# Shaping an antibody against a bacterial cytoskeletal protein

The target is a polymer-forming cytoskeletal protein from bacteria, possibly a single domain of it. The site of interest consists of β-strands and neighboring loops.

Target sequence: MEGTIQTSQDLSIEKTGTVKADIKAASVTVSGALVGNVDSKGVVSITKTGRMVGDVKASRIIIQSGAQYKGSVITNASSAGKKSQQISRKPASVSKTKR

Starting antibody Fv: VH: QVQLQQSGPGLVKPSGTLSLTCAVSGASDFSGGRWSWVRQSPGRGLEWIGGIRIEWPTKYSPSLKSRVTMSVDQPKNQFSLHLTSVTAADTAVYYCARMNYIGSYWGQGTLVTVSS VL: DIQLTQSPSSLSVSVGDRVTITCRASQASFFVGAWYQQKPGKAPKLLLYATDFLESGVPSRFSGSGSGTDFTLTISSLQPEDFATYYCQHYDDVYFFGGGTKVEIK

Every structure and binding outcome here is computed, and none is measured in an experiment. Numbering runs sequentially along each chain, without an antibody numbering scheme. Each design modifies the baseline, meaning the best design so far.

## The heavy-chain loops and their light-chain partners

Problem: The starting antibody has no reliable placement on the target, so its contacts are unknown. Should I prioritize heavy-chain Y101→Q with light-chain S29→Q and Y49→G?

Solution: No, predicted binding falls. The placement remains uncertain, leaving no contacts to explain why.

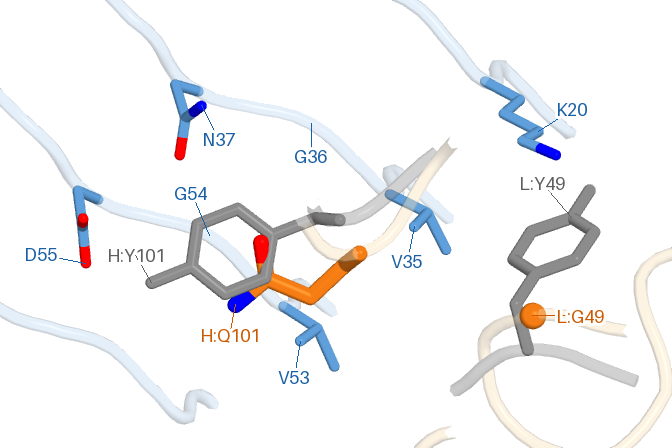
Heavy-chain Y101→Q and light-chain Y49→G near target K20, V35 and D55, with old side chains gray, new ones orange and target residues blue. Dashes in these pictures mark polar contacts in a single prediction; some don't hold up in repeat predictions, and the text doesn't count them.

Problem: From the same start, what's the binding verdict on heavy-chain W56→F with light-chain F53→T and D93→V?

Solution: Favorable: predicted binding is far stronger, and this becomes the baseline. In the now well-defined complex, heavy-chain F56 rests against target D55, V56, S72, V73 and I74, a largely hydrophobic patch that plausibly suits a phenyl ring. Light-chain T53 hydrogen-bonds to target K20, while light-chain V93 makes no consistent contact. No single change can claim the gain.

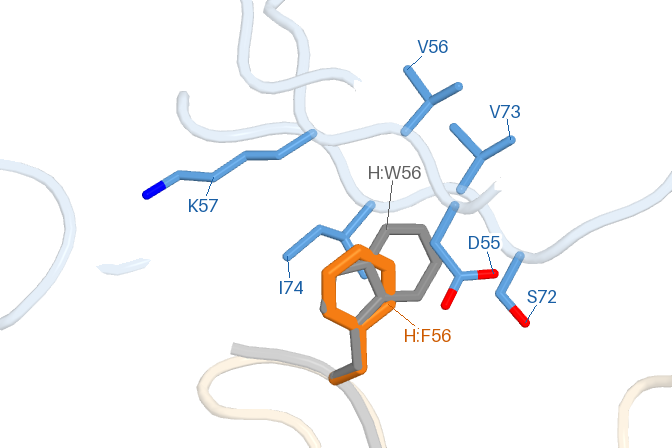
Heavy-chain W56→F beside target V56, S72 and I74, with the old binder overlaid on the new pose.

Problem: Heavy-chain R53 and E55 form salt bridges with target D55 and K57 respectively, and light-chain A50 touches target K20 and V35. Is heavy-chain R53→S and E55→Q with light-chain A50→D worth pursuing?

Solution: No, it is predicted to bind worse. The antibody sits differently: heavy-chain S53 disengages, heavy-chain Q55 hydrogen-bonds to target D39 and K57, and light-chain D50 pairs with target K20. One new salt bridge apparently cannot replace two.

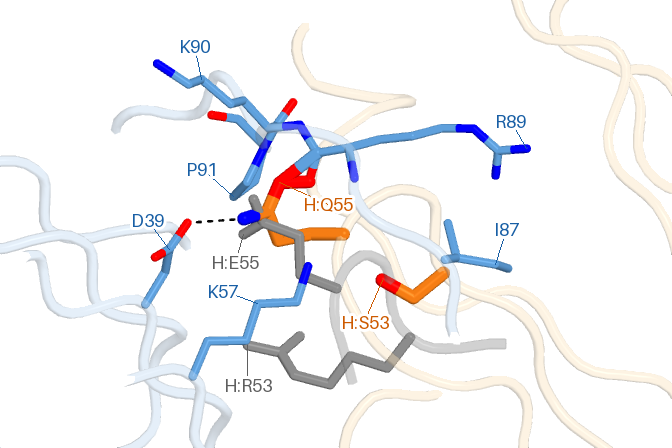
Heavy-chain E55→Q and R53→S near target D39 and K57, with the old binder overlaid on the new pose.

Problem: Heavy-chain G32 grazes target D22, heavy-chain R53 contacts target N37 and D55, and light-chain D52 pairs with target K20. In what direction, if any, would heavy-chain G32→W and R53→T with light-chain D52→T move binding?

Solution: Sharply downward, in the prediction. The tryptophan covers target N37, V38, D39, D55 and K57, but both neutral threonines give up salt bridges, which probably outweighs the added packing.

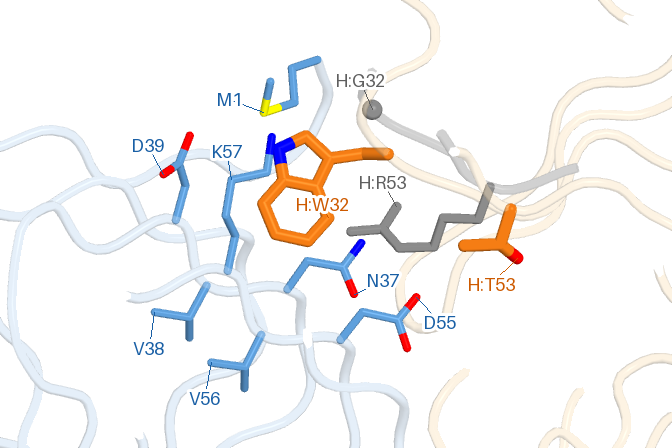
Heavy-chain G32→W and R53→T near target N37, D39 and D55.

Problem: Light-chain F31 lies against target V35 and V53, and light-chain A50 against target K20 and V35. Heavy-chain R53 holds target D55, while heavy-chain G26 has no partner. Which way do heavy-chain G26→E and R53→Y with light-chain F31→V and A50→W push binding?

Solution: Predicted binding drops steeply, and the antibody can no longer be placed reliably. A lost charge pair and crowding by tryptophan are possible causes.

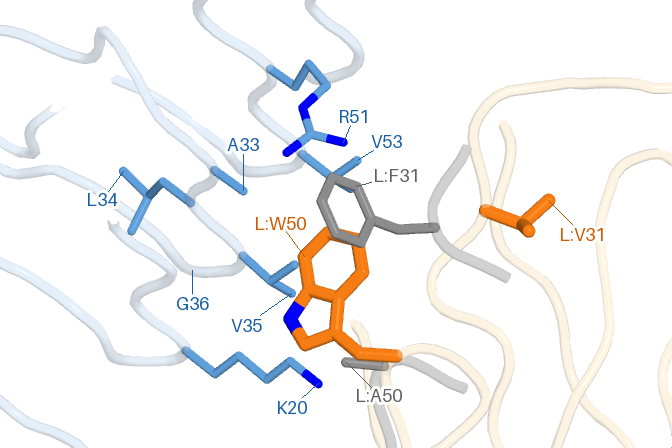
Light-chain A50→W and F31→V near target K20, V35 and V53, with the variant overlaid on the baseline's pose.

Problem: Heavy-chain Y101 spans target N37, V53 and G54 and hydrogen-bonds to target D55, the partner of heavy-chain R53. Light-chain F30 covers target R51, M52, V53 and Q68. Should I prioritize heavy-chain R53→P and Y101→I with light-chain F30→Y?

Solution: No, predicted binding falls heavily. Isoleucine contacts target G36 and V53, but the new tyrosine only skims target R51 and Q68. Neither proline nor isoleucine can keep the polar bonds to target D55, a likely cost.

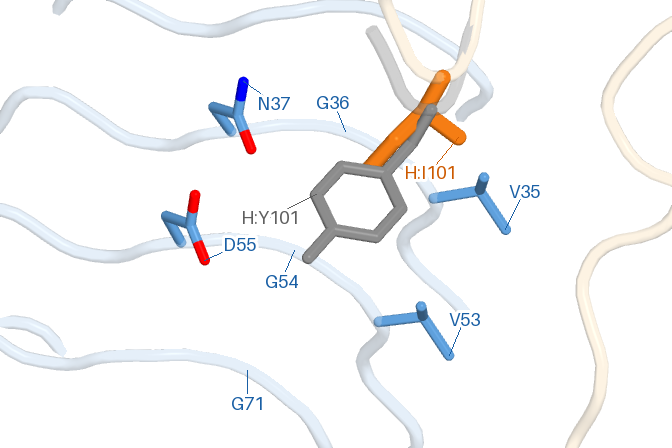
Heavy-chain Y101→I near target G36, V53 and D55.

## Around target V53, D55 and S72

Problem: Heavy-chain K59 brushes target S72, and light-chain F31 contacts target V35 and V53. Heavy-chain G103 and light-chain V32 lack consistent contacts. What's the verdict on heavy-chain K59→Y and G103→S with light-chain F31→L and V32→A?

Solution: Favorable: predicted binding is stronger, and all four changes join the baseline. Heavy-chain Y59 hydrogen-bonds to target S72, while heavy-chain S103 stays unengaged. Light-chain L31 meets target A33, V35 and R51, and light-chain A32 meets target V53 and K70. Smaller side chains may let this loop settle closer, since light-chain A28 and F30 also gain contacts with target K70.

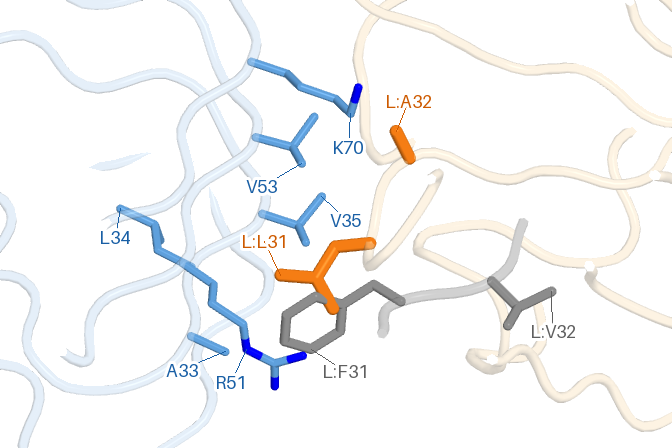
Light-chain F31→L and V32→A near target V35, V53 and K70.

Problem: Heavy-chain R34 forms a salt bridge with target D55, while light-chain S29 and H90 graze target K70. Is heavy-chain R34→I with light-chain S29→R and H90→G worth pursuing?

Solution: No, it is predicted to bind far worse. The antibody shifts, and all three positions lose contact. The missing salt bridge probably matters, and arginine may be unwelcome near the positive target K70.

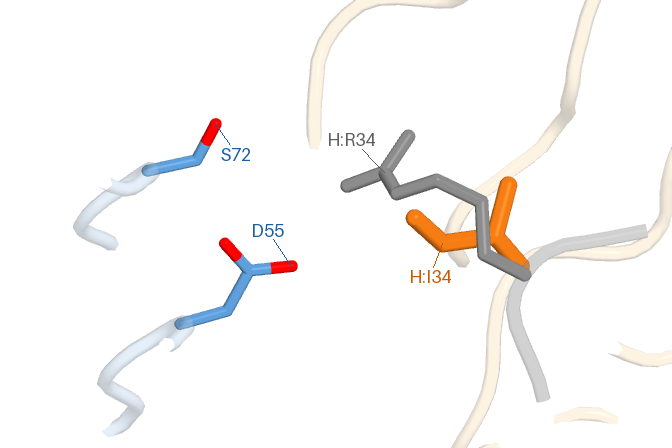
Heavy-chain R34→I near target D55 and S72.

Problem: Heavy-chain Y101 hydrogen-bonds to target D55, light-chain S29 brushes target K70, and light-chain A32 fits against target V53 and K70. Where, if anywhere, would heavy-chain Y101→R with light-chain S29→Y and A32→I move binding?

Solution: Far downward, as modelled. The arginine bonds with target N37 and D55, the new tyrosine reaches target K70 and R89, and the isoleucine meets target V35 and V53. These reasonable contacts don't explain the loss, though the antibody shifts, perhaps to accommodate extra bulk.

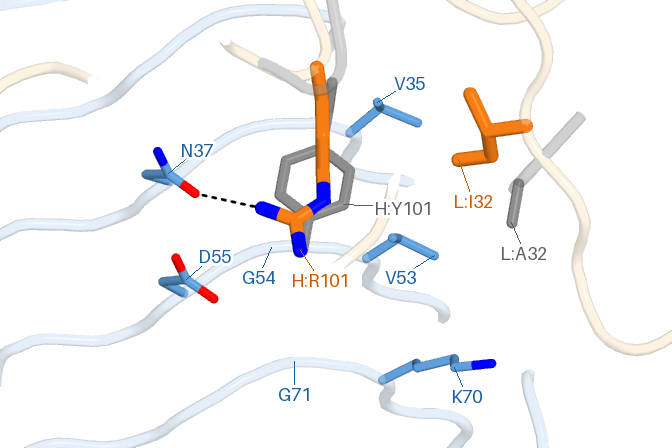
Heavy-chain Y101→R and light-chain A32→I near target V35, V53 and D55.

Problem: Heavy-chain R53, F56 and Y101 all contact target D55, and light-chain L31 touches target A33, V35 and R51. Which way do heavy-chain R53→W, F56→V and Y101→R with light-chain L31→I push binding?

Solution: Strongly downward in the prediction, with no dependable placement left. Replacing three partners of target D55 together may dismantle the interface's center.

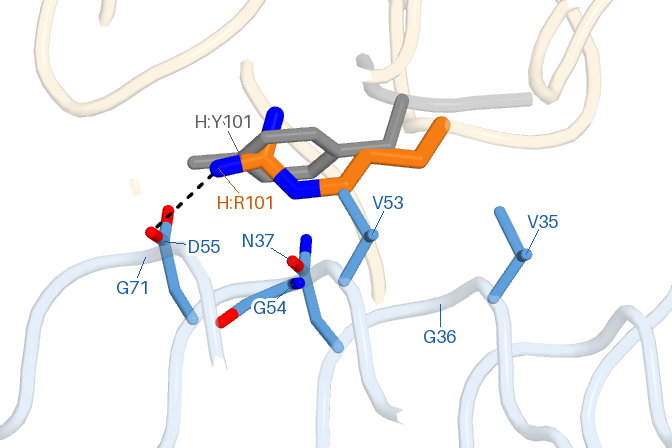
Heavy-chain Y101→R with target N37, V53 and D55.

Problem: Heavy-chain R53 bonds with target N37 and D55, light-chain Y91 leans on target V53, and heavy-chain F30 is unengaged. Should I prioritize heavy-chain F30→D and R53→N with light-chain Y91→T?

Solution: No, predicted binding falls sharply. The aspartate finds no partner, and the shorter asparagine and threonine hardly reach target D55 and V53. Lost reach and charge are likely reasons.

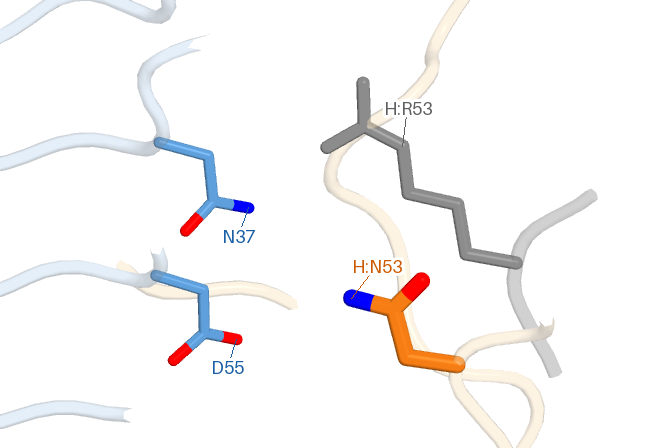
Heavy-chain R53→N near target N37 and D55.

## The light-chain loops and target K70

Problem: Light-chain A28 makes a backbone hydrogen bond to target K70, and light-chain Y49 skims target E2 and K20. Heavy-chain N100 grazes target D22 and N37, while heavy-chain D29 has no partner. What's the verdict on heavy-chain D29→Y and N100→S with light-chain A28→P and Y49→F?

Solution: Unfavorable: predicted binding is much weaker. None of the new residues makes more than glancing contact, and light-chain packing on target V53 loosens. Proline lacks a backbone NH and stiffens the loop, which may explain the lost bond to target K70.

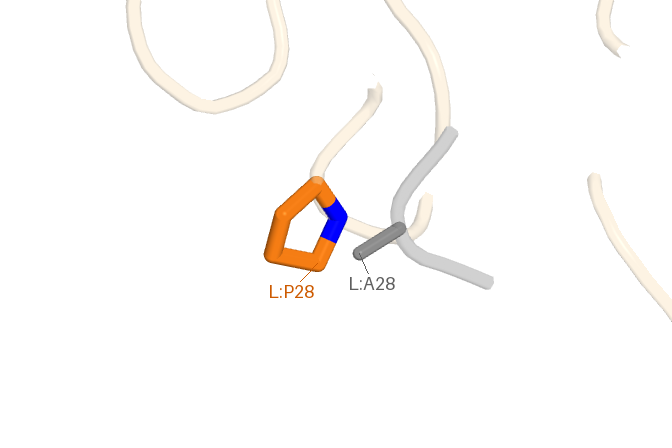
Light-chain A28→P, with no target residue near enough to draw.

Problem: Light-chain S29 brushes target K70, while heavy-chain G33 and light-chain Y95 make no consistent contact. Is heavy-chain G33→H with light-chain S29→A and Y95→R worth pursuing?

Solution: Yes, it is predicted to bind better and becomes the baseline. The alanine still brushes target K70, the other two remain unengaged, and heavy-chain R53 and Y101 lose contacts with target N37. The contacts don't explain this gain.

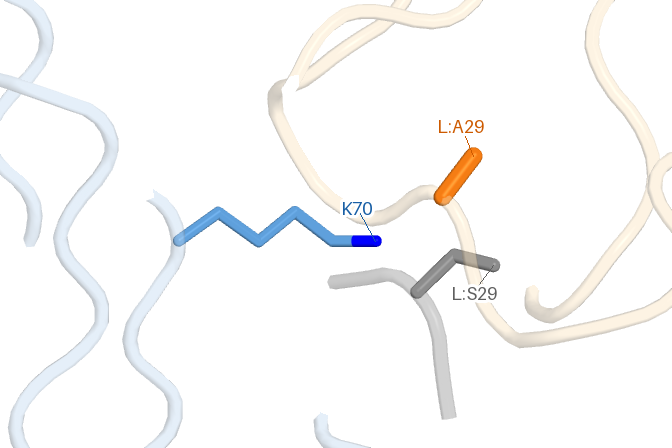
Light-chain S29→A beside target K70.

Problem: Heavy-chain R53 pairs with target D55, light-chain A29 grazes target K70, and light-chain F30 covers target R51, V53, Q68 and K70. In what direction, if any, would heavy-chain R53→L with light-chain A29→R and F30→L move binding?

Solution: Predicted binding moves far downward. Heavy-chain L53 touches target D55 without complementing its charge, and both light-chain positions disengage. Losing the salt bridge and the aromatic packing probably both hurt.

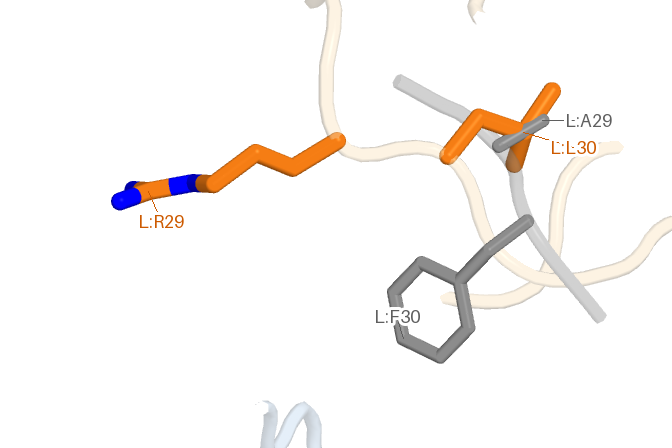
Light-chain F30→L and A29→R, with the old binder overlaid on the new pose and no target residue near enough to draw.

Problem: Heavy-chain E55 pairs with target K57, light-chain F30 covers the patch around target Q68, and light-chain V93 now contacts target G71 and S72. Which way does heavy-chain E55→L with light-chain F30→Q and V93→G push binding?

Solution: Downward, as computed. Leucine only skims target I74 and K82, glutamine grazes target Q68, and glycine loses contact. The shifted antibody likely misses both the charge pair and the packing.

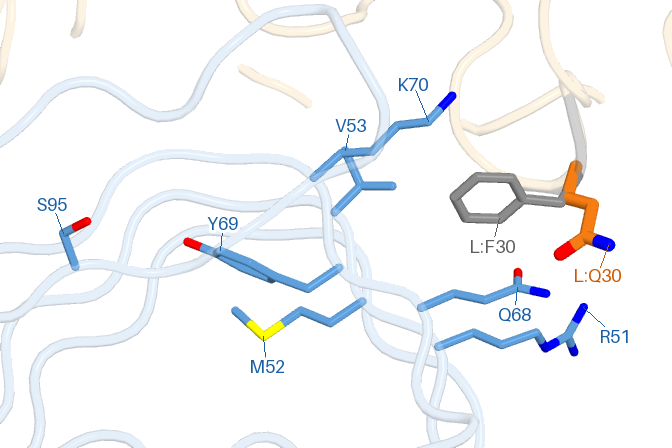
Light-chain F30→Q near target R51, V53, Q68 and K70.

Problem: Heavy-chain Y101 lies along target V53, G54 and D55, light-chain A32 contacts target V53 and K70, and light-chain T53 bonds with target K20. Should I prioritize heavy-chain Y101→D with light-chain A32→S and T53→S?

Solution: No, predicted binding falls. Light-chain S32 and S53 hydrogen-bond to target K70 and K20 respectively, but packing thins at all three positions. The short aspartate may also be repelled by target D55.

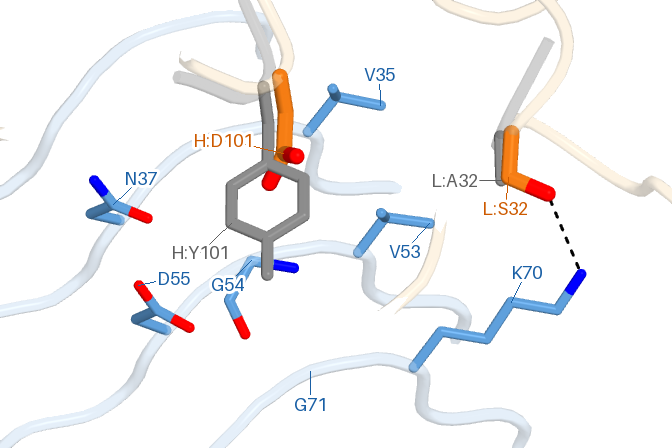
Heavy-chain Y101→D and light-chain A32→S near target V53, D55 and K70.

## The whole interface

The best design carries heavy-chain G33→H, W56→F, K59→Y and G103→S, plus light-chain S29→A, F31→L, V32→A, F53→T, D93→V and Y95→R. It is predicted to bind far better than the start, with a confidently modelled interface.

Final sequence: VH: QVQLQQSGPGLVKPSGTLSLTCAVSGASDFSGHRWSWVRQSPGRGLEWIGGIRIEFPTYYSPSLKSRVTMSVDQPKNQFSLHLTSVTAADTAVYYCARMNYISSYWGQGTLVTVSS VL: DIQLTQSPSSLSVSVGDRVTITCRASQAAFLAGAWYQQKPGKAPKLLLYATDTLESGVPSRFSGSGSGTDFTLTISSLQPEDFATYYCQHYDVVRFFGGGTKVEIK

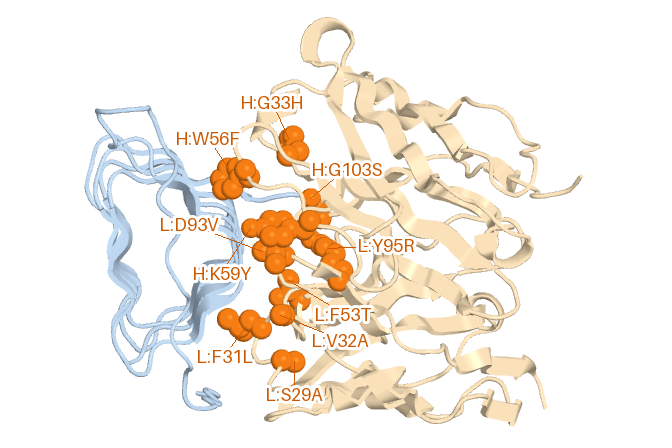
The final complex, with the target pale blue, the binder pale orange and side chains that differ from the start as orange spheres.

The predictions favor complementary charges: heavy-chain R34 and R53 on target D55, heavy-chain E55 on target K57, and light-chain D52 on target K20. Hydroxyl-bearing heavy-chain Y59 and Y101 and light-chain T53 add hydrogen bonds to target S72, D55 and K20 respectively.

They also favor aromatic packing, with heavy-chain F56 by target V56 and I74, and heavy-chain Y101 and light-chain F30 and Y91 around target V53. Light-chain L31 suits target V35, and small alanines at light-chain positions 28, 29 and 32 suit the approach to target K70.

Because the changes come in groups, these preferences are inferences. The most consistent warning is to keep heavy-chain R53 and Y101, since every design replacing either is predicted to bind worse. The predictions also discourage bulky residues at light-chain positions 29 and 32, and proline at light-chain position 28.